# Editing a nanobody against a ferric uptake regulator family protein

The target was a ferric uptake regulator family protein from Lachnospiraceae.

Target sequence: MSCKIHPESYDEIIERNWPEGFKKTKQRIDIYKILYSNHEPLSAAEIYSLLNNEHPKEMYAFSTIYRNLIAFEKAGVISKTILSTEENAVYELNNGKHRHYAVCLKCHKKIPLGTCPLHEISHEIEHSIPGFEITGHNLEVYGYCNDCK

Starting nanobody, numbered sequentially along the chain: QVQLQESGGGLVQAGGSLRLSCAASGRTSDLDFIGWFRKAPGKEREFVAAIIWASGDIYYADSVKGRFAFSRDNAKNTVYLQMNSLKPEDTAVYYCVAEEPDDGEDDDGNALQYWGQGTQVTVSS

A model of the two together, with the target as the first chain:
């Protein structure tokens, strides 16, 4: 029997993922949709541009977007990352996994790494340092994407 | 309630520099954002640079990073945009924008925005 796959509506995705006690406002729903539909982390300025291009009648103010990003982070809806090569923080939906990025030094595109590379070598690290327990890490990768090489 | 006065626009050759000023007056104590937007003919309005009061963070559009520098003088209630290495693509009317939270009953309200009249920047090739 074939399985039909139907795209979820935004209403269905939001209903499933929205934290209890976090007010559903139009600006929050609109920001969520931008973050959901863009699979790379975005700065507040990028979110501003995308949101107001998608919703030209609302013309959301920058500080409204920024204030809601703070609320989203506090509610656990998004993760904020400050990359060492960037001046501005970037944001992405929190899916329960931390992510690492390859950053193109020419175009500044942030390309997600599929899995955390440390998980692939963590047993080697623990064996090479007797008794050491890994509880965290930070990893950034820099280079040039295919379009910039 | 908040008045914004831009100055410093003009005509400049490519590679040149200009410094825009925006003086804020009136009831400025509740502002939580002040910044610069620009509008070129036939294009949508574009964010350029701004400061968020609460965090002190300064944001730049990717198209101006490294060339434009935002600053402020709190004693004069004035913000500045130093524009270096100007390109013909920077030609636009530049607007100072200030924002404050909407204190109305509507929790999903947009920030209240105050716009200056704009100052023309023209970069010749």
């Amino acid at each position: 029997m074939s399985c039909k796959i139907h795209p979820e509506s935004y209403d269905e995705i939001i209903e499933r993922n929205w934290p209890e006690g976090f007010k559903k406002t139009k600006q929050r729903i609109d920001i969520y949709k931008i973050l959901y539909s863009n699979h790379e982390p975005l700065s507040a300025a990028e979110i501003y541009s995308l949101l107001n291009n998608e919703h030209p009648k609302e013309m959301y103010a920058f500080s409204t977007i920024y204030r809601n990003l703070i609320a989203f982070e506090k509610a656990g809806v998004i993760s904020k990352t400050i990359l060492s090569t960037e001046e501005n923080a970037v944001y992405e939906l929190n899916n329960g996994k931390h992510r690492h990025y390859a950053v193109c030094l020419k175009c500044h595109k942030k390309i997600p790494l599929g899995t955390c590379p440390l998980h692939e070598i963590s047993h080697e690290i623990e064996h090479s340092i007797p008794g050491f327990e890994i509880t965290g890490h930070n990893l950034e990768v820099y280079g040039y994407c295919n379009d910039c090489k | 309630q908040v008045q914004l006065q831009e100055s410093g626009g003009g005509l400049v050759q490519a590679g040149g520099s200009l410094r825009l000023s925006c003086a804020a007056s009136g009831r400025t104590s509740d502002l939580d954002f002040i910044g610069w937007f620009r509008k070129a003919p036939g294009k949508e309005r574009e964010f350029v640079a701004a400061i968020i009061w609460a965090s002190g963070d300064i944001y730049y559009a990717d198209s101006v990073k490294g060339r434009f520098a935002f600053s402020r003088d709190n004693a004069k209630n004035t913000v500045y945009l130093q524009m270096n290495s100007l390109k013909p693509e920077d030609t636009a009317v530049y607007y100072c924008v200030a924002e404050e939270p909407d204190d109305g009953e509507d929790d999903d309200g947009n920030a209240l925005q105050y716009w200056g009249q704009g100052t023309q920047v023209t970069v010749s090739s």

All structures and outcomes here are computed predictions rather than measurements, and real binding may differ.

## Mutant 1: I58F/G109I

In the I58F/G109I mutant, the binder's predicted hold on the target was weaker. In CDR2, I58 had only grazed target N88, and phenylalanine merely brushed E87 as well. In CDR3, isoleucine at 109 stayed at the fringe of target Q27, T64 and R67, as glycine had. The added hydrophobic bulk found no firm partner, though these faint contacts do not explain the decline. The starting nanobody remained the working design.

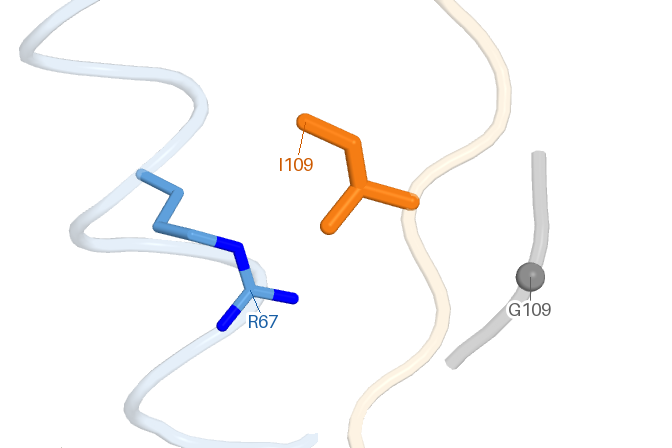
G109I near target R67, with the old binder laid onto the new pose; old side chains are gray, new ones orange and target residues blue. Here and below, any dashes link polar atoms that lie close in one sampled model; the description keeps to bonds found in a majority of the models.

## Mutant 2: E99D/N110H

E99D/N110H gave a looser predicted binder than the working design and was dropped. Binder E99 had hydrogen-bonded to the backbone of target F62 and S63, whereas aspartate, one carbon shorter, reached only S63. Binder N110 had bonded to target T64 and the backbone of M59 and A61 while resting against Y60. Histidine traded all of that for contact with target E58. Either loss could have mattered.

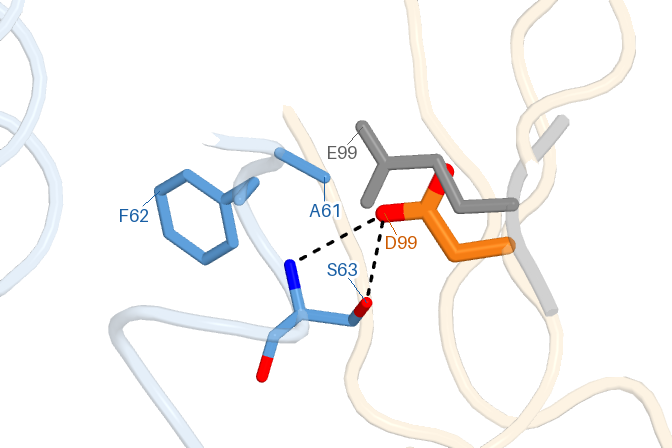
E99D with target A61, F62 and S63.

## Mutant 3: F33V

With F33V, predicted binding got better. Valine at this CDR1 position kept the ring's contacts with target F62 and S63. Binder D32 now settled against S63 and binder A50 against F62, although hydrogen bonds from binder D57 to target Y66 and from binder E99 to the S63 side chain were lost. The smaller residue probably let its neighbors approach more closely. This mutant became the working design.

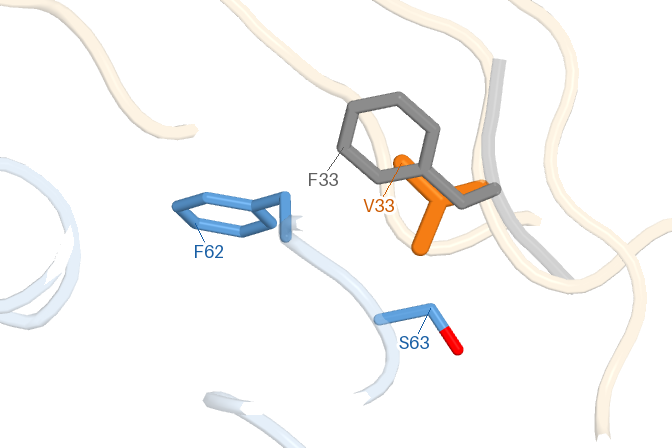
F33V with target F62 and S63.

## Mutant 4: P101R/D108G

P101R/D108G was evaluated for its effect on binding, and the prediction was neutral. Arginine lay against target R67 as proline had, but brought two positive charges together. Glycine at 108 gave up a salt bridge to target K23 while keeping the backbone hydrogen bond to Q27, and binder D107 gained contact with K23. Neither edit was adopted here.

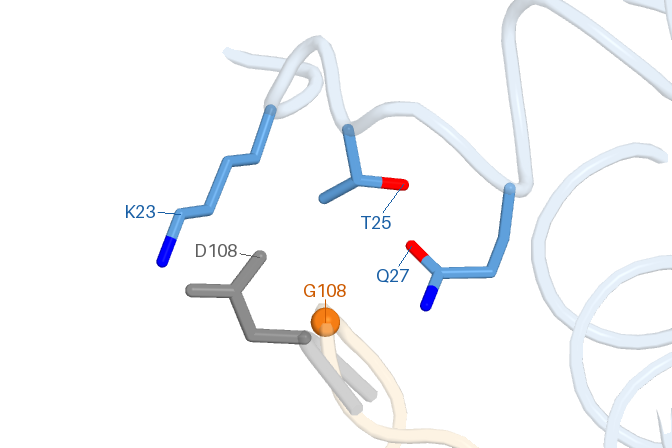
D108G with target K23, T25 and Q27.

## Mutant 5: P101R

For P101R alone, the computed call was no difference. Proline had sat against target R67, and arginine only skimmed it, suggesting that the proline's contact contributed little. The working design stayed as it was.

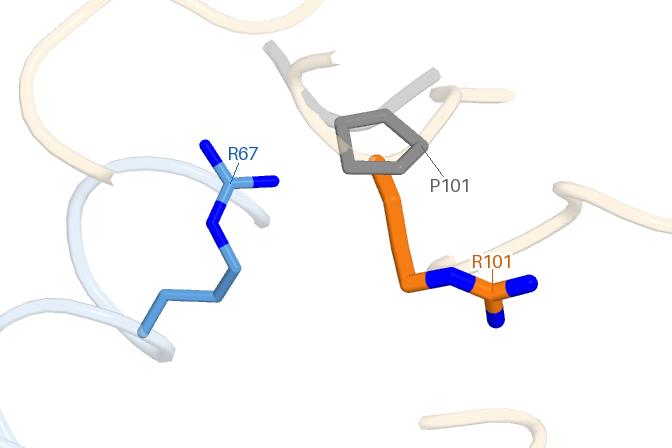
P101R with target R67.

## Mutant 6: D32E/P101R

In the D32E/P101R mutant, the modelled hold on the target was unchanged. Binder D32 had a hydrogen bond to target S63 and a salt bridge to R67. The longer glutamate still touched S63 but made neither bond, and arginine at 101 found no lasting partner. Binder E99 regained its bond to the S63 side chain, perhaps compensating. The edits were not kept.

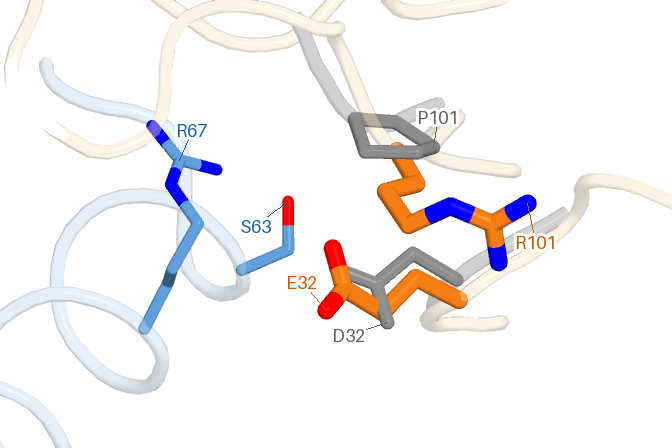
D32E and P101R with target S63 and R67.

## Mutant 7: E99N/N110S

E99N/N110S was predicted to bind far more loosely than the working design and was discarded. Binder E99 and N110 had together hydrogen-bonded to the target backbone at M59, A61, F62 and S63. The mutant could not be placed reliably, so its contacts are unknown. Both replacements were polar but shorter, which suggests that polarity without the necessary reach was insufficient.

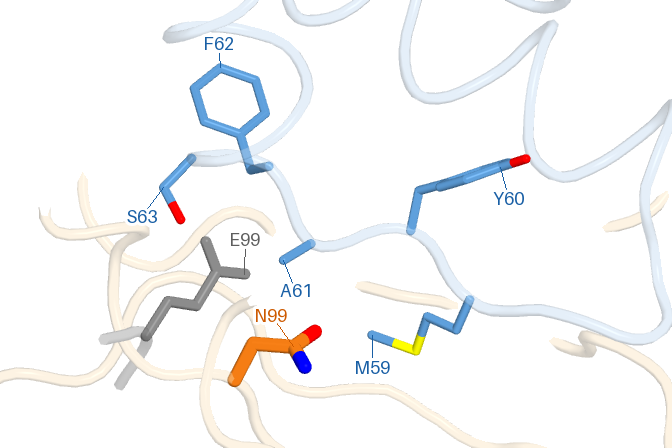
E99N with target M59, Y60, A61, F62 and S63.

## Mutant 8: V33S/D107N

With V33S/D107N, expected binding stayed where it was. Serine at 33 lost valine's contact with target F62 and only brushed S63. At 107, asparagine gave up a salt bridge to target R67 and a backbone hydrogen bond to Q27. Binder E99 recovered its bond to the S63 side chain, but the contacts do not fully explain why the losses were tolerated. The working design kept V33 and D107.

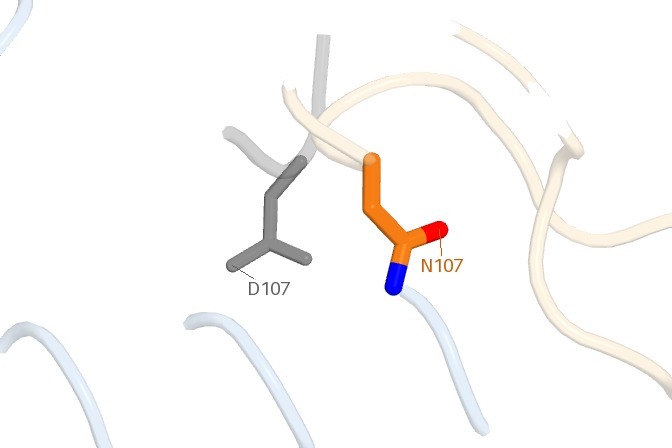
D107N, with the old binder laid onto the new pose and no target residue near enough to draw.

## Mutant 9: I52V/P101R

The predicted effect of I52V/P101R on binding was neutral. Binder I52 had spanned the rings of target F62 and Y66, while the smaller valine reached only Y66. Arginine at 101 made no persistent contact. New hydrogen bonds, from binder D57 to target Y66 and from the binder's G109 backbone to target Q27, may have balanced the losses. The working design was unchanged.

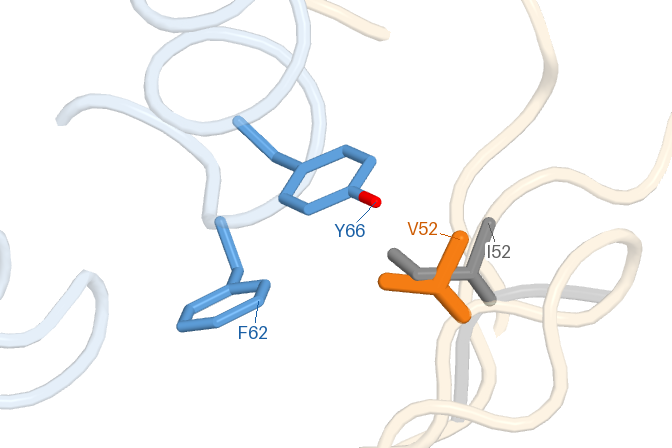
I52V with target F62 and Y66.

## Mutant 10: E99R

For E99R, the computed call was far worse. Glutamate had nestled against target A61, F62 and S63, and with arginine no dependable binding arrangement emerged. A carboxylate can accept hydrogen bonds from backbone NH groups, whereas arginine is a longer, positively charged donor. It probably could neither fit this site nor replace the bonds to F62 and S63. E99 stayed.

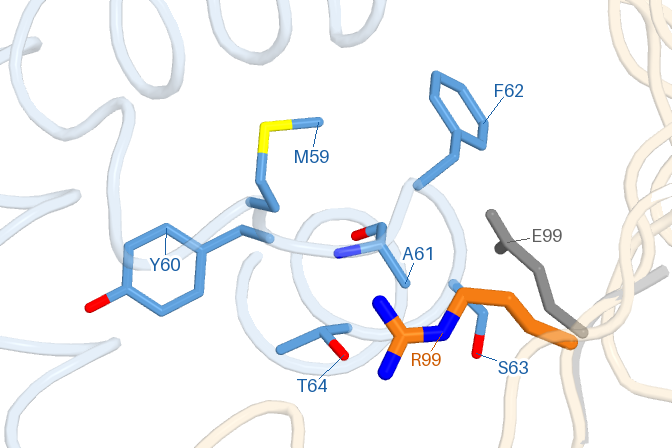
E99R laid onto the earlier design's pose, with target M59 through T64.

## Mutant 11: D32N/A111W

In the D32N/A111W mutant, the predicted hold was far weaker, and the binder's position became uncertain. Asparagine removed the charge that binder D32 had paired with target R67. Tryptophan put a large ring where the backbone of binder A111 had come close enough to hydrogen-bond to target T64. Crowding there is plausible, but the two effects cannot be separated. Both edits were dropped.

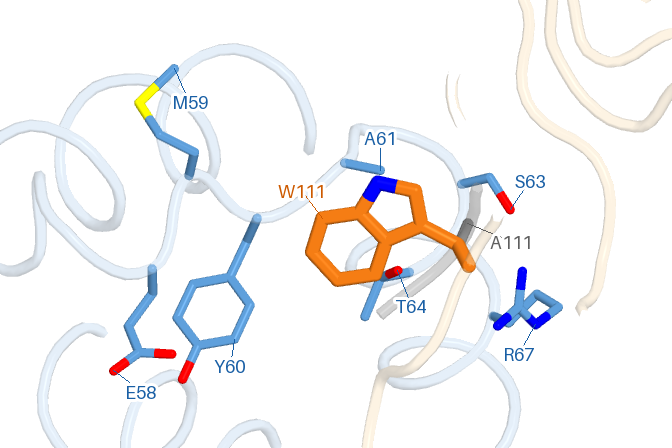
A111W laid onto the earlier design's pose, with target residues including Y60, A61, T64 and R67.

## Mutant 12: Y59F/N110A

Y59F/N110A produced a looser modelled binder than the working design and was set aside. Without its hydroxyl, the ring at 59 kept target F62 and gained Y66, but left A44 and N88. Alanine at 110 lost all of asparagine's hydrogen bonds. Binder D32, V33 and E99 also lost some packing, and a new backbone bond from binder G104 to target R28 apparently did not make up for it.

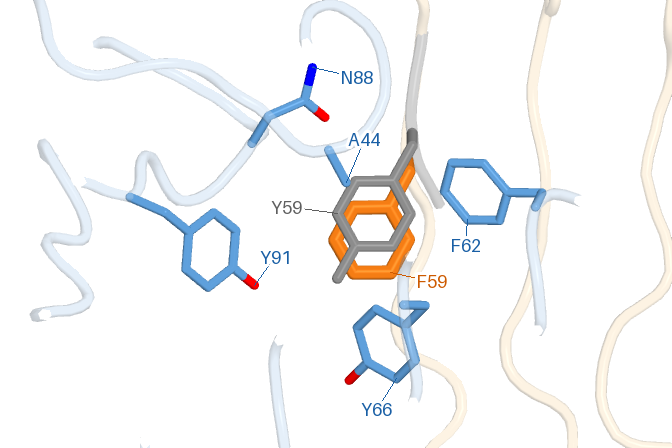
Y59F with target A44, F62, Y66, N88 and Y91.

## Mutant 13: D32T/I52T

With D32T/I52T, predicted binding got worse. Threonine at 32 lost the hydrogen bond to target S63 and the salt bridge to R67, while threonine at 52 kept target Y66 but lost F62. Similar losses had been tolerated separately in mutants 6 and 9. The cost may have come from combining them, or from placing a polar hydroxyl beside the target's aromatic patch. Neither edit was kept.

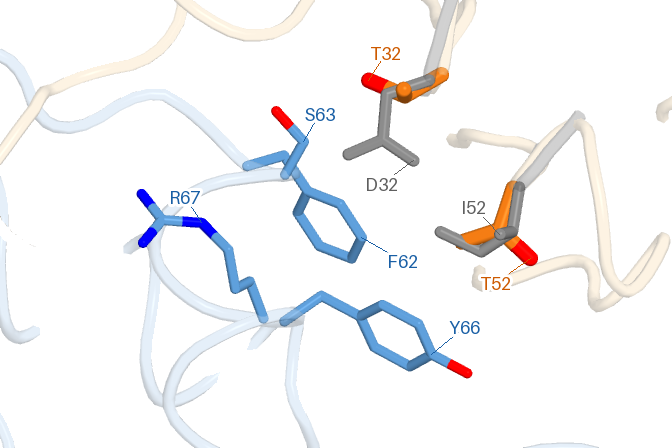
D32T and I52T with target F62, S63, Y66 and R67.

## Mutant 14: G109L/A111L

G109L/A111L was assessed for binding, and the prediction was unfavorable. Leucine at 109 found target E58 and Y60, but leucine at 111 lost the backbone hydrogen bond to T64. Elsewhere in CDR3, binder D102 and E105 gained polar contacts, while binder D107 and N110 lost bonds to target Q27 and M59, respectively. The added bulk seems to have rearranged the loop, and the pair was rejected.

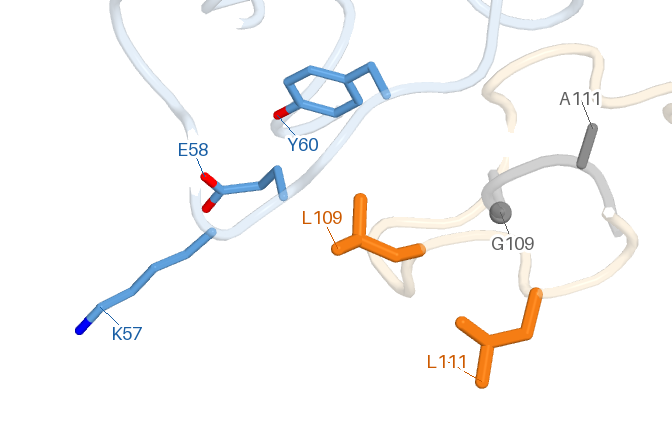
G109L and A111L with target K57, E58 and Y60, the old binder laid onto the new pose.

## Mutant 15: W53L/D57E

For W53L/D57E, the computed call was better. Neither tryptophan nor leucine at 53 made lasting contact with the target. Binder D57 had only grazed target Y66, and glutamate formed a hydrogen bond to it. The extra carbon's reach is an appealing explanation, although an indirect effect of W53L on CDR2 cannot be excluded. Both edits joined F33V in the working design.

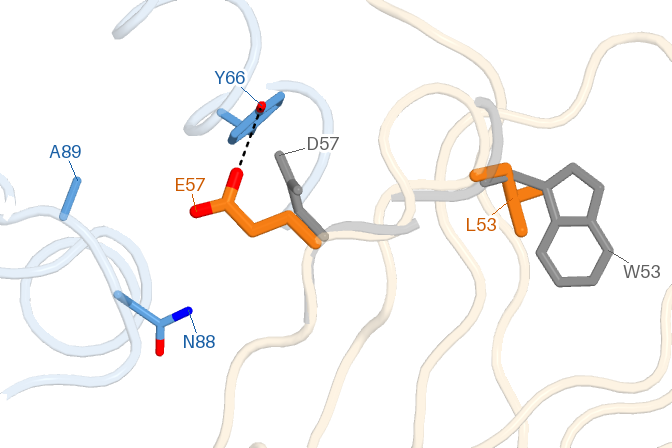
W53L and D57E with target Y66, N88 and A89.

## Mutant 16: A50F/G109L

In the A50F/G109L mutant, the expected hold on the target was about the same. Alanine at 50 had scarcely reached target F62, and phenylalanine met both Y48 and F62. However, binder F47 lost its own contact with F62, so one ring may simply have displaced another. Leucine at 109 preserved glycine's backbone bond to target Q27, while binder D108 lost its bond to that residue. Neither edit was carried forward.

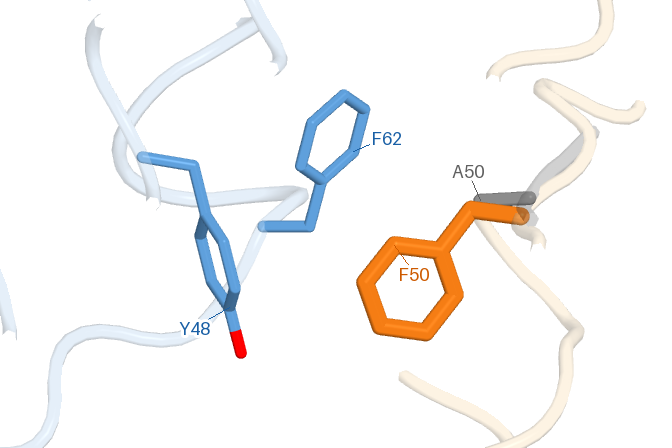
A50F with target Y48 and F62.

## Mutant 17: P101R/D108G

P101R/D108G now gave a tighter predicted binder than the working design, and both edits were kept. As in mutant 4, arginine lay against target R67 despite their like charges, and glycine preserved the backbone bond to target Q27. This time, however, the replaced proline had made only glancing contact, and D108 had no salt bridge to lose. Binder E57 also gained packing against target Y66, and binder D102 a backbone bond to target S63. These differences may explain why a previously neutral pair helped.

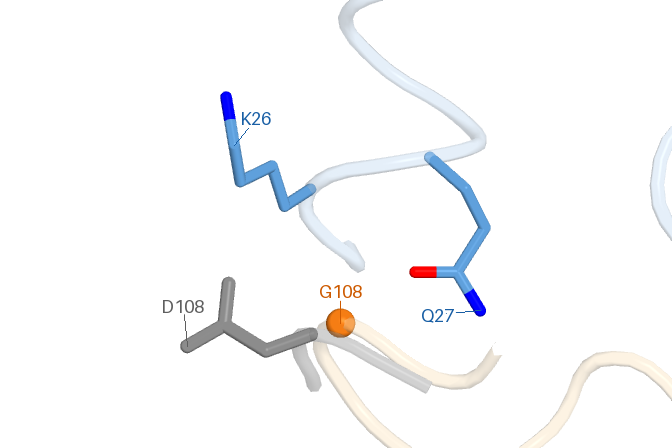
D108G with target K26 and Q27.

## The final design

The best design carried F33V/W53L/D57E/P101R/D108G. It was predicted to bind far better than the starting nanobody, with moderate confidence in the modelled interface.

Final sequence: QVQLQESGGGLVQAGGSLRLSCAASGRTSDLDVIGWFRKAPGKEREFVAAIILASGEIYYADSVKGRFAFSRDNAKNTVYLQMNSLKPEDTAVYYCVAEERDDGEDDGGNALQYWGQGTQVTVSS

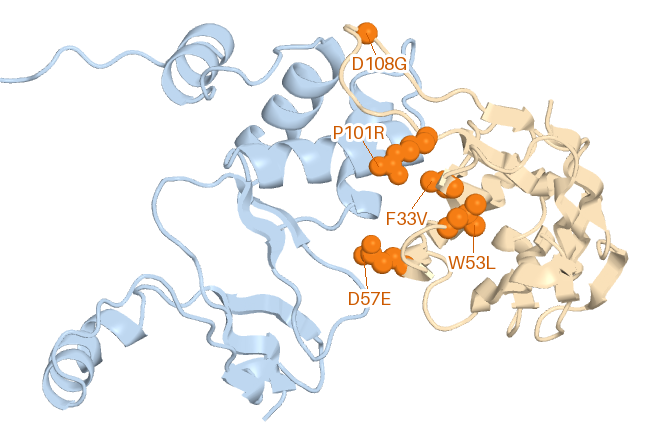
The whole final complex, with the target pale blue, the binder pale orange and side chains that differ from the start as orange spheres.

## What this target wants from a binder

The predictions favor precise hydrogen bonding to the target stretch from M59 to T64, supplied by glutamate at binder position 99 and asparagine at 110. Every mutant that changed either fared worse, though only position 99 was edited alone.

Around target Y48, F62 and Y66, they favor a hydrophobic surface built from binder F37, F47, I52 and Y59, with valine preferred to phenylalanine at 33. Glutamate at 57, introduced alongside leucine at 53, reached target Y66. Binder D32 and E105 paired with target R67 and R28, respectively, although the D32 salt bridge could be lost without a clear cost. Target Q27 was held through the CDR3 backbone, so glycine sufficed at 108.

The predictions argue against shortening or reversing the charge of binder E99, replacing N110, or putting threonine at both 32 and 52. Bulk at 111 also looks risky, though it was only tried in pairs. A neutral edit, meanwhile, can be worth revisiting once the rest of the binder has changed.